Side-chain edits to a minibinder for a bacterial NTF2 family protein

The starting design was a 91-residue helical minibinder aimed at a bacterial nuclear transport factor 2 family protein. Every structure and binding effect below was predicted by computation, and none was measured.

Target sequence: MMQSNKEIAVSFLKDVSSGNVFEAYEKYASIEFKHHNLYYKGDLISLRNGMYESQQNFPHKILEVKQIIAEGDTVMTHSHVKLKQDDLGFILAHIFKIKDGKIIELWDFGQVIIENSPNENGPF

Starting design: SDEGMSEEELRRELRNAIRQLLMGGAYGIPIPKSLVDAAFKLLDNGDEETEDALEAALEEAAAKTDNPQLAKSIRRIYRLIKRLREARKKQ

Predicted structure:
């Protein structure tokens, strides 16, 4: 059986956050790939290189997917990211469009986890 | 924020500003590794020496960046370090 769209999204995130950035894009990204991270040009190579540089700066990054939903071609993940073991981390969400087992489009959103938040429910 | 925040409140605000900077880096903003390293040292064990090292790394990064979000984060952190030093003088 082929990987589900949920499995593809999670595997991509685990690979890029564990240092296998080029392999993740080779395995899971379509040649039609585009993205919406506003700090980079919108093509595959620009974001891949940005994620590789991020891995060099944060080689001990830990990513845990907390929630995942899928409908049709769309997958959304809600994750806790720590930049190292003792980090409070931040909240990271991704939206993937996946066709024929390949990611064709990606959005990302982040929110810092702050000390002394008035929200008693916490980040997760 | 200028209404006489305590040293403890300023330290929390400084750590939160540093976490925002680091999240920006992990999220895609190009941050020099020297600034990342200085930021983590302050988060691990903040003291005047780690504050001074962070300030130097911020100055270096400010001179190199044309990214307006990084520049804004640098200015915010710089201001918080200055305010923290002022709060210590008033103890």
């Amino acid at each position: 059986m082929m990987q589900s769209n949920k499995e593809i999204a999670v595997s991509f995130l685990k690979d890029v956050s564990s240092g296998n950035v080029f392999e993740a894009y080779e395995k899971y990204a379509s040649i039609e790939f585009k993205h919406h991270n506003l700090y980079y040009k919108g093509d595959l190579i620009s974001l891949r290189n940005g994620m590789y540089e991020s891995q060099q700066n944060f080689p001990h990054k830990i990513l845990e997917v907390k929630q995942i939903i899928a409908e049709g071609d769309t997958v959304m993940t809600h994750s806790h990211v720590k930049l190292k073991q003792d980090d409070l981390g931040f909240i990271l969400a991704h939206i993937f469009k996946i066709k024929d087992g390949k990611i064709i489009e990606l959005w990302d959103f982040g929110q810092v986890i702050i000390e002394n938040s008035p929200n008693e429910n916490g980040p997760f | 924020s200028d209404e006489g925040m305590s040293e403890e409140e300023l330290r929390r605000e400084l750590r939160n500003a540093i976490r925002q900077l680091l999240m920006g880096g992990a999220y895609g903003i190009p941050i020099p590794k020297s600034l990342v390293d200085a930021a983590f040292k302050l988060l691990d064990n903040g003291d005047e020496e780690t504050e001074d090292a962070l300030e130097a790394a911020l100055e270096e990064a400010a001179a190199k960046t044309d990214n307006p979000q990084l520049a804004k984060s640098i200015r915010r952190i710089y201001r918080l370090i200055k305010r923290l030093r002022e709060a210590r003088k008033k103890q």

The binder's first helix lay across the target. R12, R15, N16 and R19 met the target loop from I114 to N116, with R15 and R19 forming salt bridges to E115. Further along, M23, A26 and Y27 sat against the strands carrying target F90 and L92. The following binder loop ran past target Y39 and Y40. On the second helix, V36 and F40 covered target F58, and D44 paired with target K84.

1. F40N/Q69F had a negative predicted effect relative to the starting design. Binder F40 had rested against target F58, L83 and K84, while asparagine made no lasting contact. Position 69, on the fourth helix, touched target Y39 either way. Losing the aromatic cover is the likelier cause, though the edits came together.

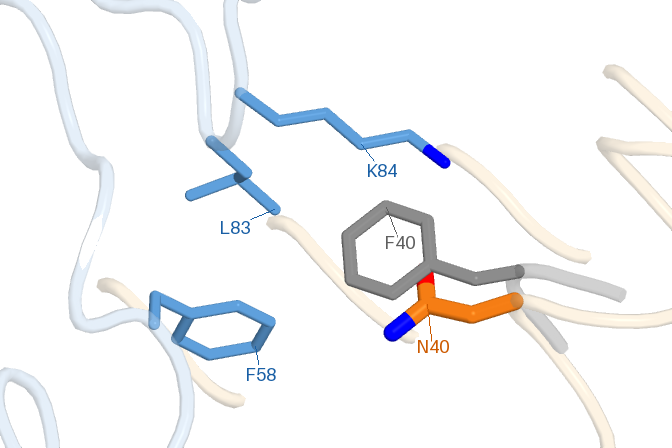
F40N beside target F58, L83 and K84, with the old side chain gray, the new one orange and target residues blue. Here and below, any dashes link polar atoms that lie close in one sampled model; the text counts only contacts that most of the models share.

2. L22W/G28A was computed to be unfavorable. On the first helix, tryptophan kept leucine's contact with target F58 and added L83, but binder A26 and F40 both lost L83, suggesting that it displaced its neighbors. In the loop, alanine lost glycine's backbone hydrogen bond to target Y40.

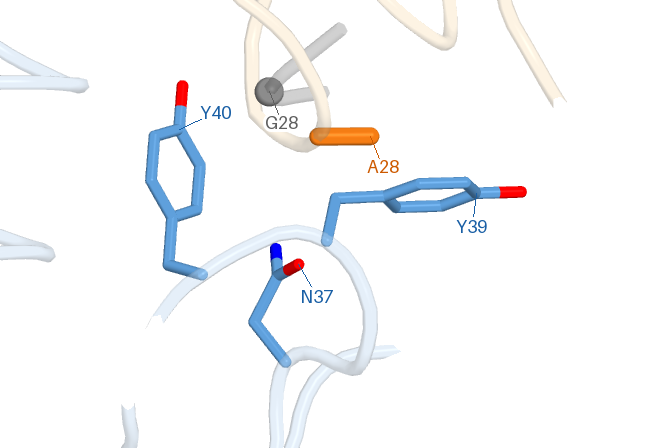
G28A near target N37, Y39 and Y40.

3. M23A/I29M was predicted to stabilize the complex and became the best design so far. Alanine kept target F90 and V112 but gave up G110 and Q111, while loop position 29 stayed on target Y39. A smaller residue may let the helix settle against the strands, but the contacts do not establish which edit helped.

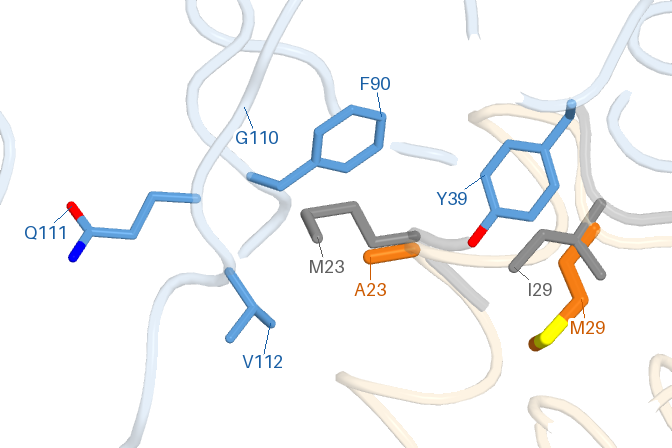
M23A and I29M with target Y39, F90, G110, Q111 and V112.

4. L22I/A23Y was less likely to bind, by the model. Isoleucine sat more firmly against target F58, and tyrosine reached target G110 and hydrogen-bonded to its backbone. These gains do not explain the result. A rigid ring at 23 or a beta-branched residue within the helix may have fitted poorly.

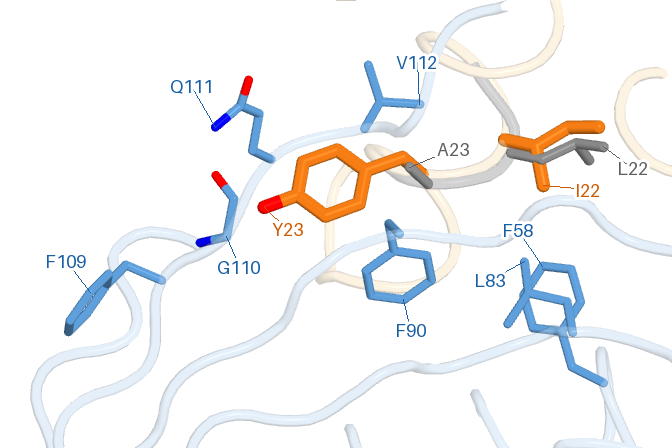
A23Y and L22I among target residues including F58, F90, G110 and V112.

5. For R19N/Y27N, the predicted effect was negative. N19 lost the salt bridge to target E115 and only grazed L88. N27 kept the backbone hydrogen bond to target N37 and touched F90, but let go of Y39, L92, D108 and F109. Both short side chains probably lacked the necessary reach.

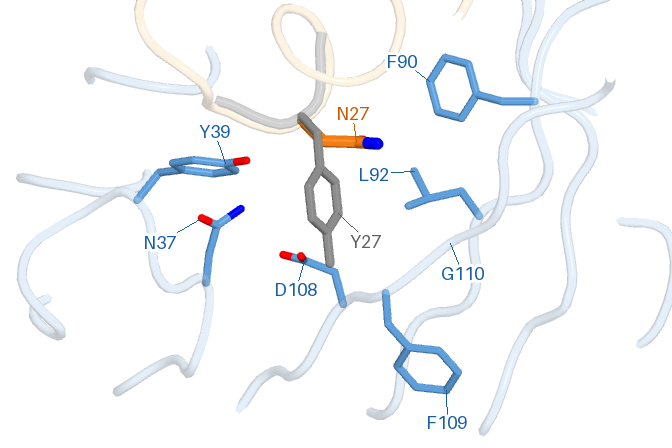
Y27N with target residues including N37, F90, L92 and D108.

6. Q20M/Y27F left predicted binding about the same and was not kept. Position 20 still touched target V112. Phenylalanine lost tyrosine's hydrogen bonds to target D108 and F109 but retained Y39 and L92 and added F90 and G110. The hydroxyl therefore looked dispensable, unless M20 compensated for it.

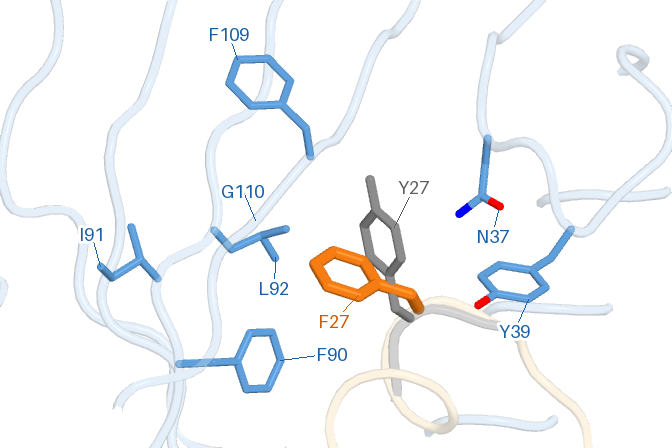
Y27F with target residues including Y39, F90, L92 and F109.

7. F40K was predicted to destabilize the complex. Lysine traded the contacts with target F58, L83 and K84 for a hydrogen bond to the backbone of N57. As a lone edit, it showed that position 40 mattered. Together with the asparagine variant, it suggests that this patch prefers a nonpolar partner.

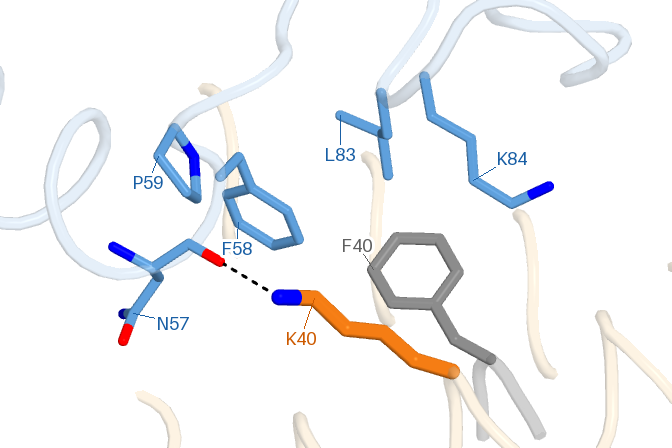
F40K near target N57, F58, L83 and K84.

8. Y27M was computed to be favorable and was carried forward. Methionine gave up target Y39 and D108, kept the backbone bond to N37, and lay against F90, L92, F109 and G110. Phenylalanine had reached these residues too, so the advantage may lie in how a flexible nonpolar chain fits among them.

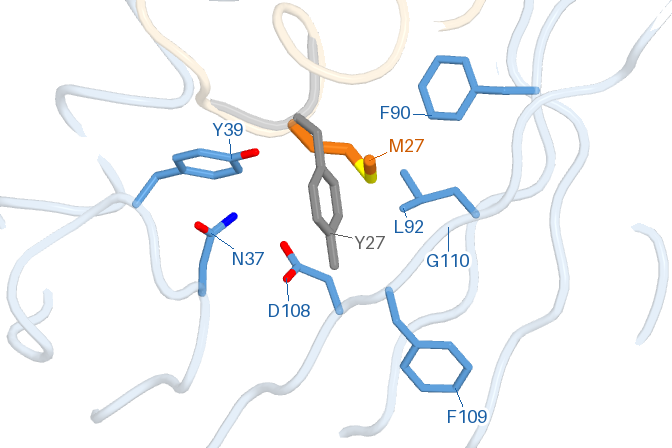
Y27M with target residues including F90, L92, D108 and F109.

9. M29A was computed to be neutral, so methionine stayed. Alanine still touched target Y39, implying that a long side chain added little here. That hints, without proving it, that M23A drove the gain in design 3.

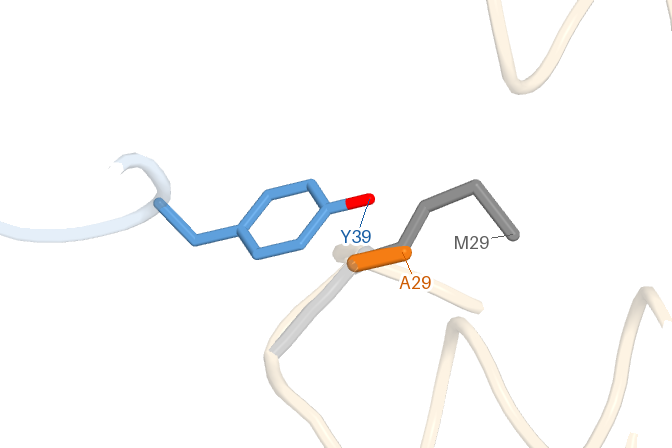
M29A next to target Y39.

10. A23Q made little predicted difference and was dropped. Both residues touched target F90, and binder M27 picked up target Y39. Position 23 could thus accommodate a longer, flexible side chain, so small size was not a strict requirement.

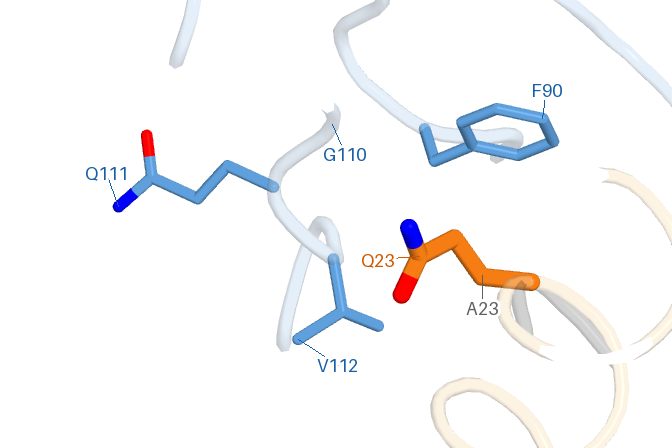
A23Q near target F90, G110, Q111 and V112.

11. G28V/Q69I was far less likely to bind, by the model. Glycine only brushed the target in the best design so far, whereas valine bonded to Y40 through its backbone and pressed against target Y40, G50 and M51. Isoleucine replaced a hydrogen bond to target Y39 with nonpolar contact. Binder A26 lost both target L83 and its backbone bond to S54, so the altered loop may have shifted the helix end.

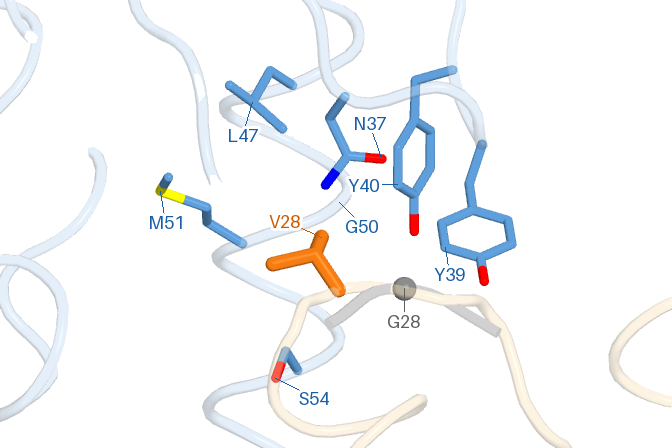
G28V with target residues including Y40, G50, M51 and S54.

12. R12I/Q20F/L43M had a positive predicted effect and became the best design so far. On the first helix, isoleucine kept arginine's contacts with target E115 and N116, while phenylalanine extended position 20 from target V112 to I114. Position 43, on the second helix, stayed clear of the target. Covering two nonpolar side chains with F20 is a plausible explanation, but no edit was isolated.

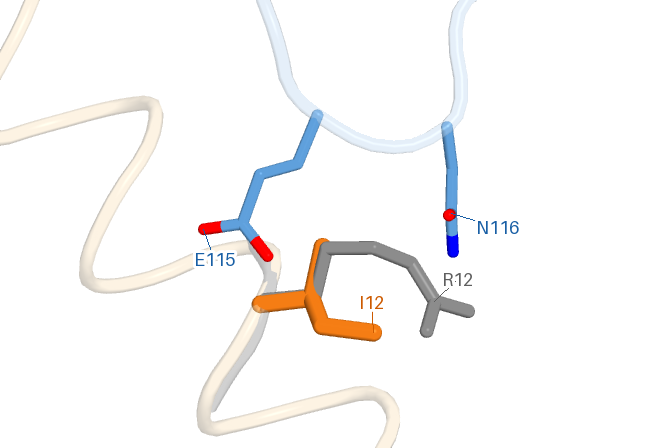
R12I beside target E115 and N116.

13. R15K/F20M/A26I was computed to be strongly unfavorable. Lysine lost the salt bridge to target E115, and methionine lost I114. Isoleucine added target L92 but gave up the backbone bond to S54, while binder M27 lost target F90, possibly through crowding. Any of these could have contributed.

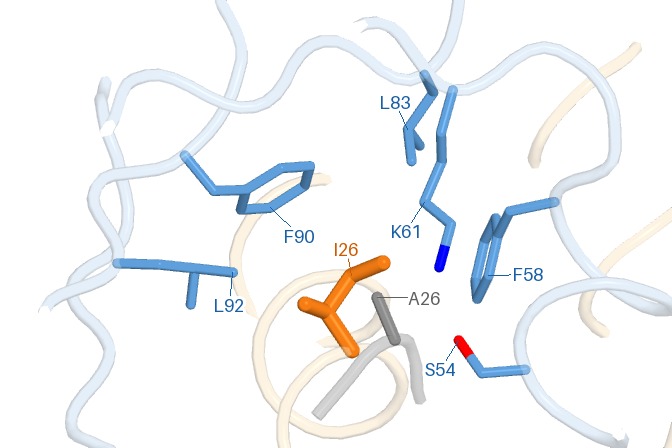
A26I among target residues including S54, F58, F90 and L92.

14. G24S/N67D had essentially no predicted effect and was set aside. Neither position, one on the first helix and one in a later loop, engaged the target before or after, which fits the result.

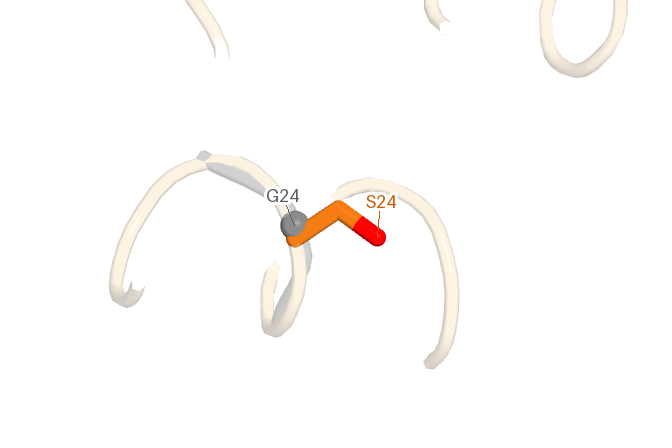
G24S, with no target residue close enough to be drawn.

15. I12M/G28S was predicted to destabilize the complex greatly. Methionine touched target E115 and N116 as isoleucine had, although binder N16 lost some contact with E115. Serine gained target Y39 and a backbone bond to Y40. The contacts leave so large a drop unexplained, but the loop may need a backbone shape that glycine adopts most easily.

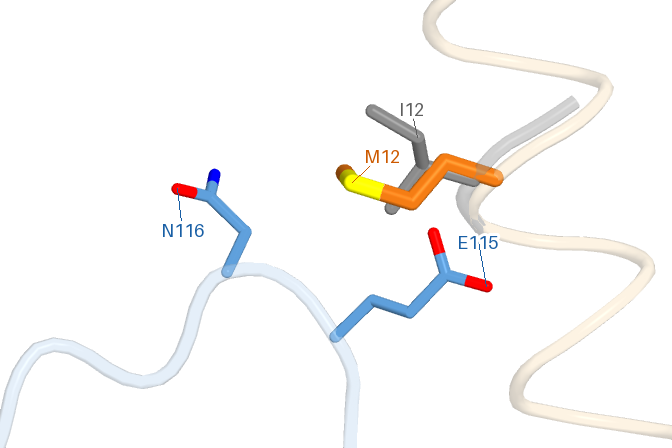
I12M beside target E115 and N116.

16. With G28Y/K33T, the predicted effect was negative. Tyrosine bonded to target Y40 through its backbone and met Y39, which binder M29 then lost. On the second helix, threonine turned lysine's contact with target N57 into a hydrogen bond. Bulky tyrosine's design suffered less than serine's, which would fit a backbone preference at 28 better than a simple size limit, though the accompanying edits differed.

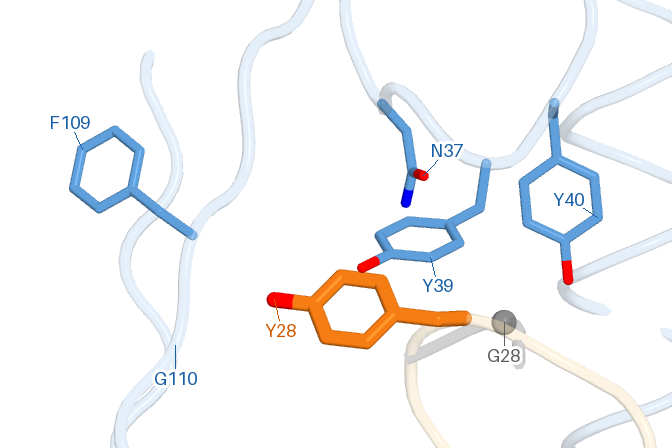
G28Y with target residues including N37, Y39 and Y40.

17. E59L was computed to be about neutral and was not adopted. This third-helix position lay away from the interface with either side chain.

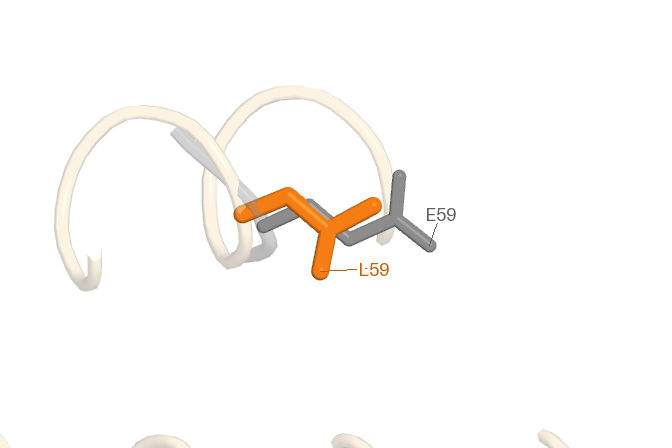
E59L, with no target residue near enough to appear.

The best design overall was design 12, carrying R12I/Q20F/M23A/Y27M/I29M/L43M. It was far more likely to bind than the start, by the model, and its interface was predicted with confidence.

Final design: SDEGMSEEELRIELRNAIRFLLAGGAMGMPIPKSLVDAAFKLMDNGDEETEDALEAALEEAAAKTDNPQLAKSIRRIYRLIKRLREARKKQ

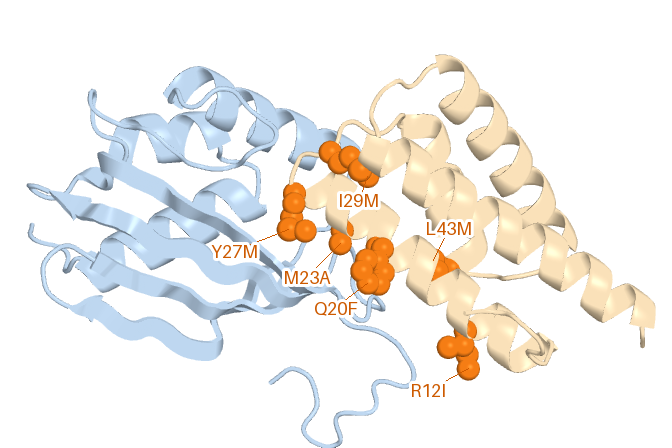
The final complex, with the target pale blue, the binder pale orange and side chains that differ from the start as orange spheres.

Against this target, the predictions favored nonpolar cover held in place by a few polar contacts. The clearest evidence came from single edits: a flexible methionine at binder 27 against target F90 and L92, and phenylalanine kept at 40 over target F58, L83 and K84. Combined edits supported phenylalanine at 20 over target V112 and I114, arginines at 15 and 19 for target E115, and alanine at 26 with its backbone bonded to target S54. Alanine sufficed at 23 and 29.

The predictions argued against polar or charged residues at 40 and, less directly, against asparagine at 27, tyrosine at 23 or replacing L22. They also favored keeping G28: every design that changed it was computed to be worse, although each carried a second edit. Extra contacts alone were a poor guide, especially when neighboring residues lost their own.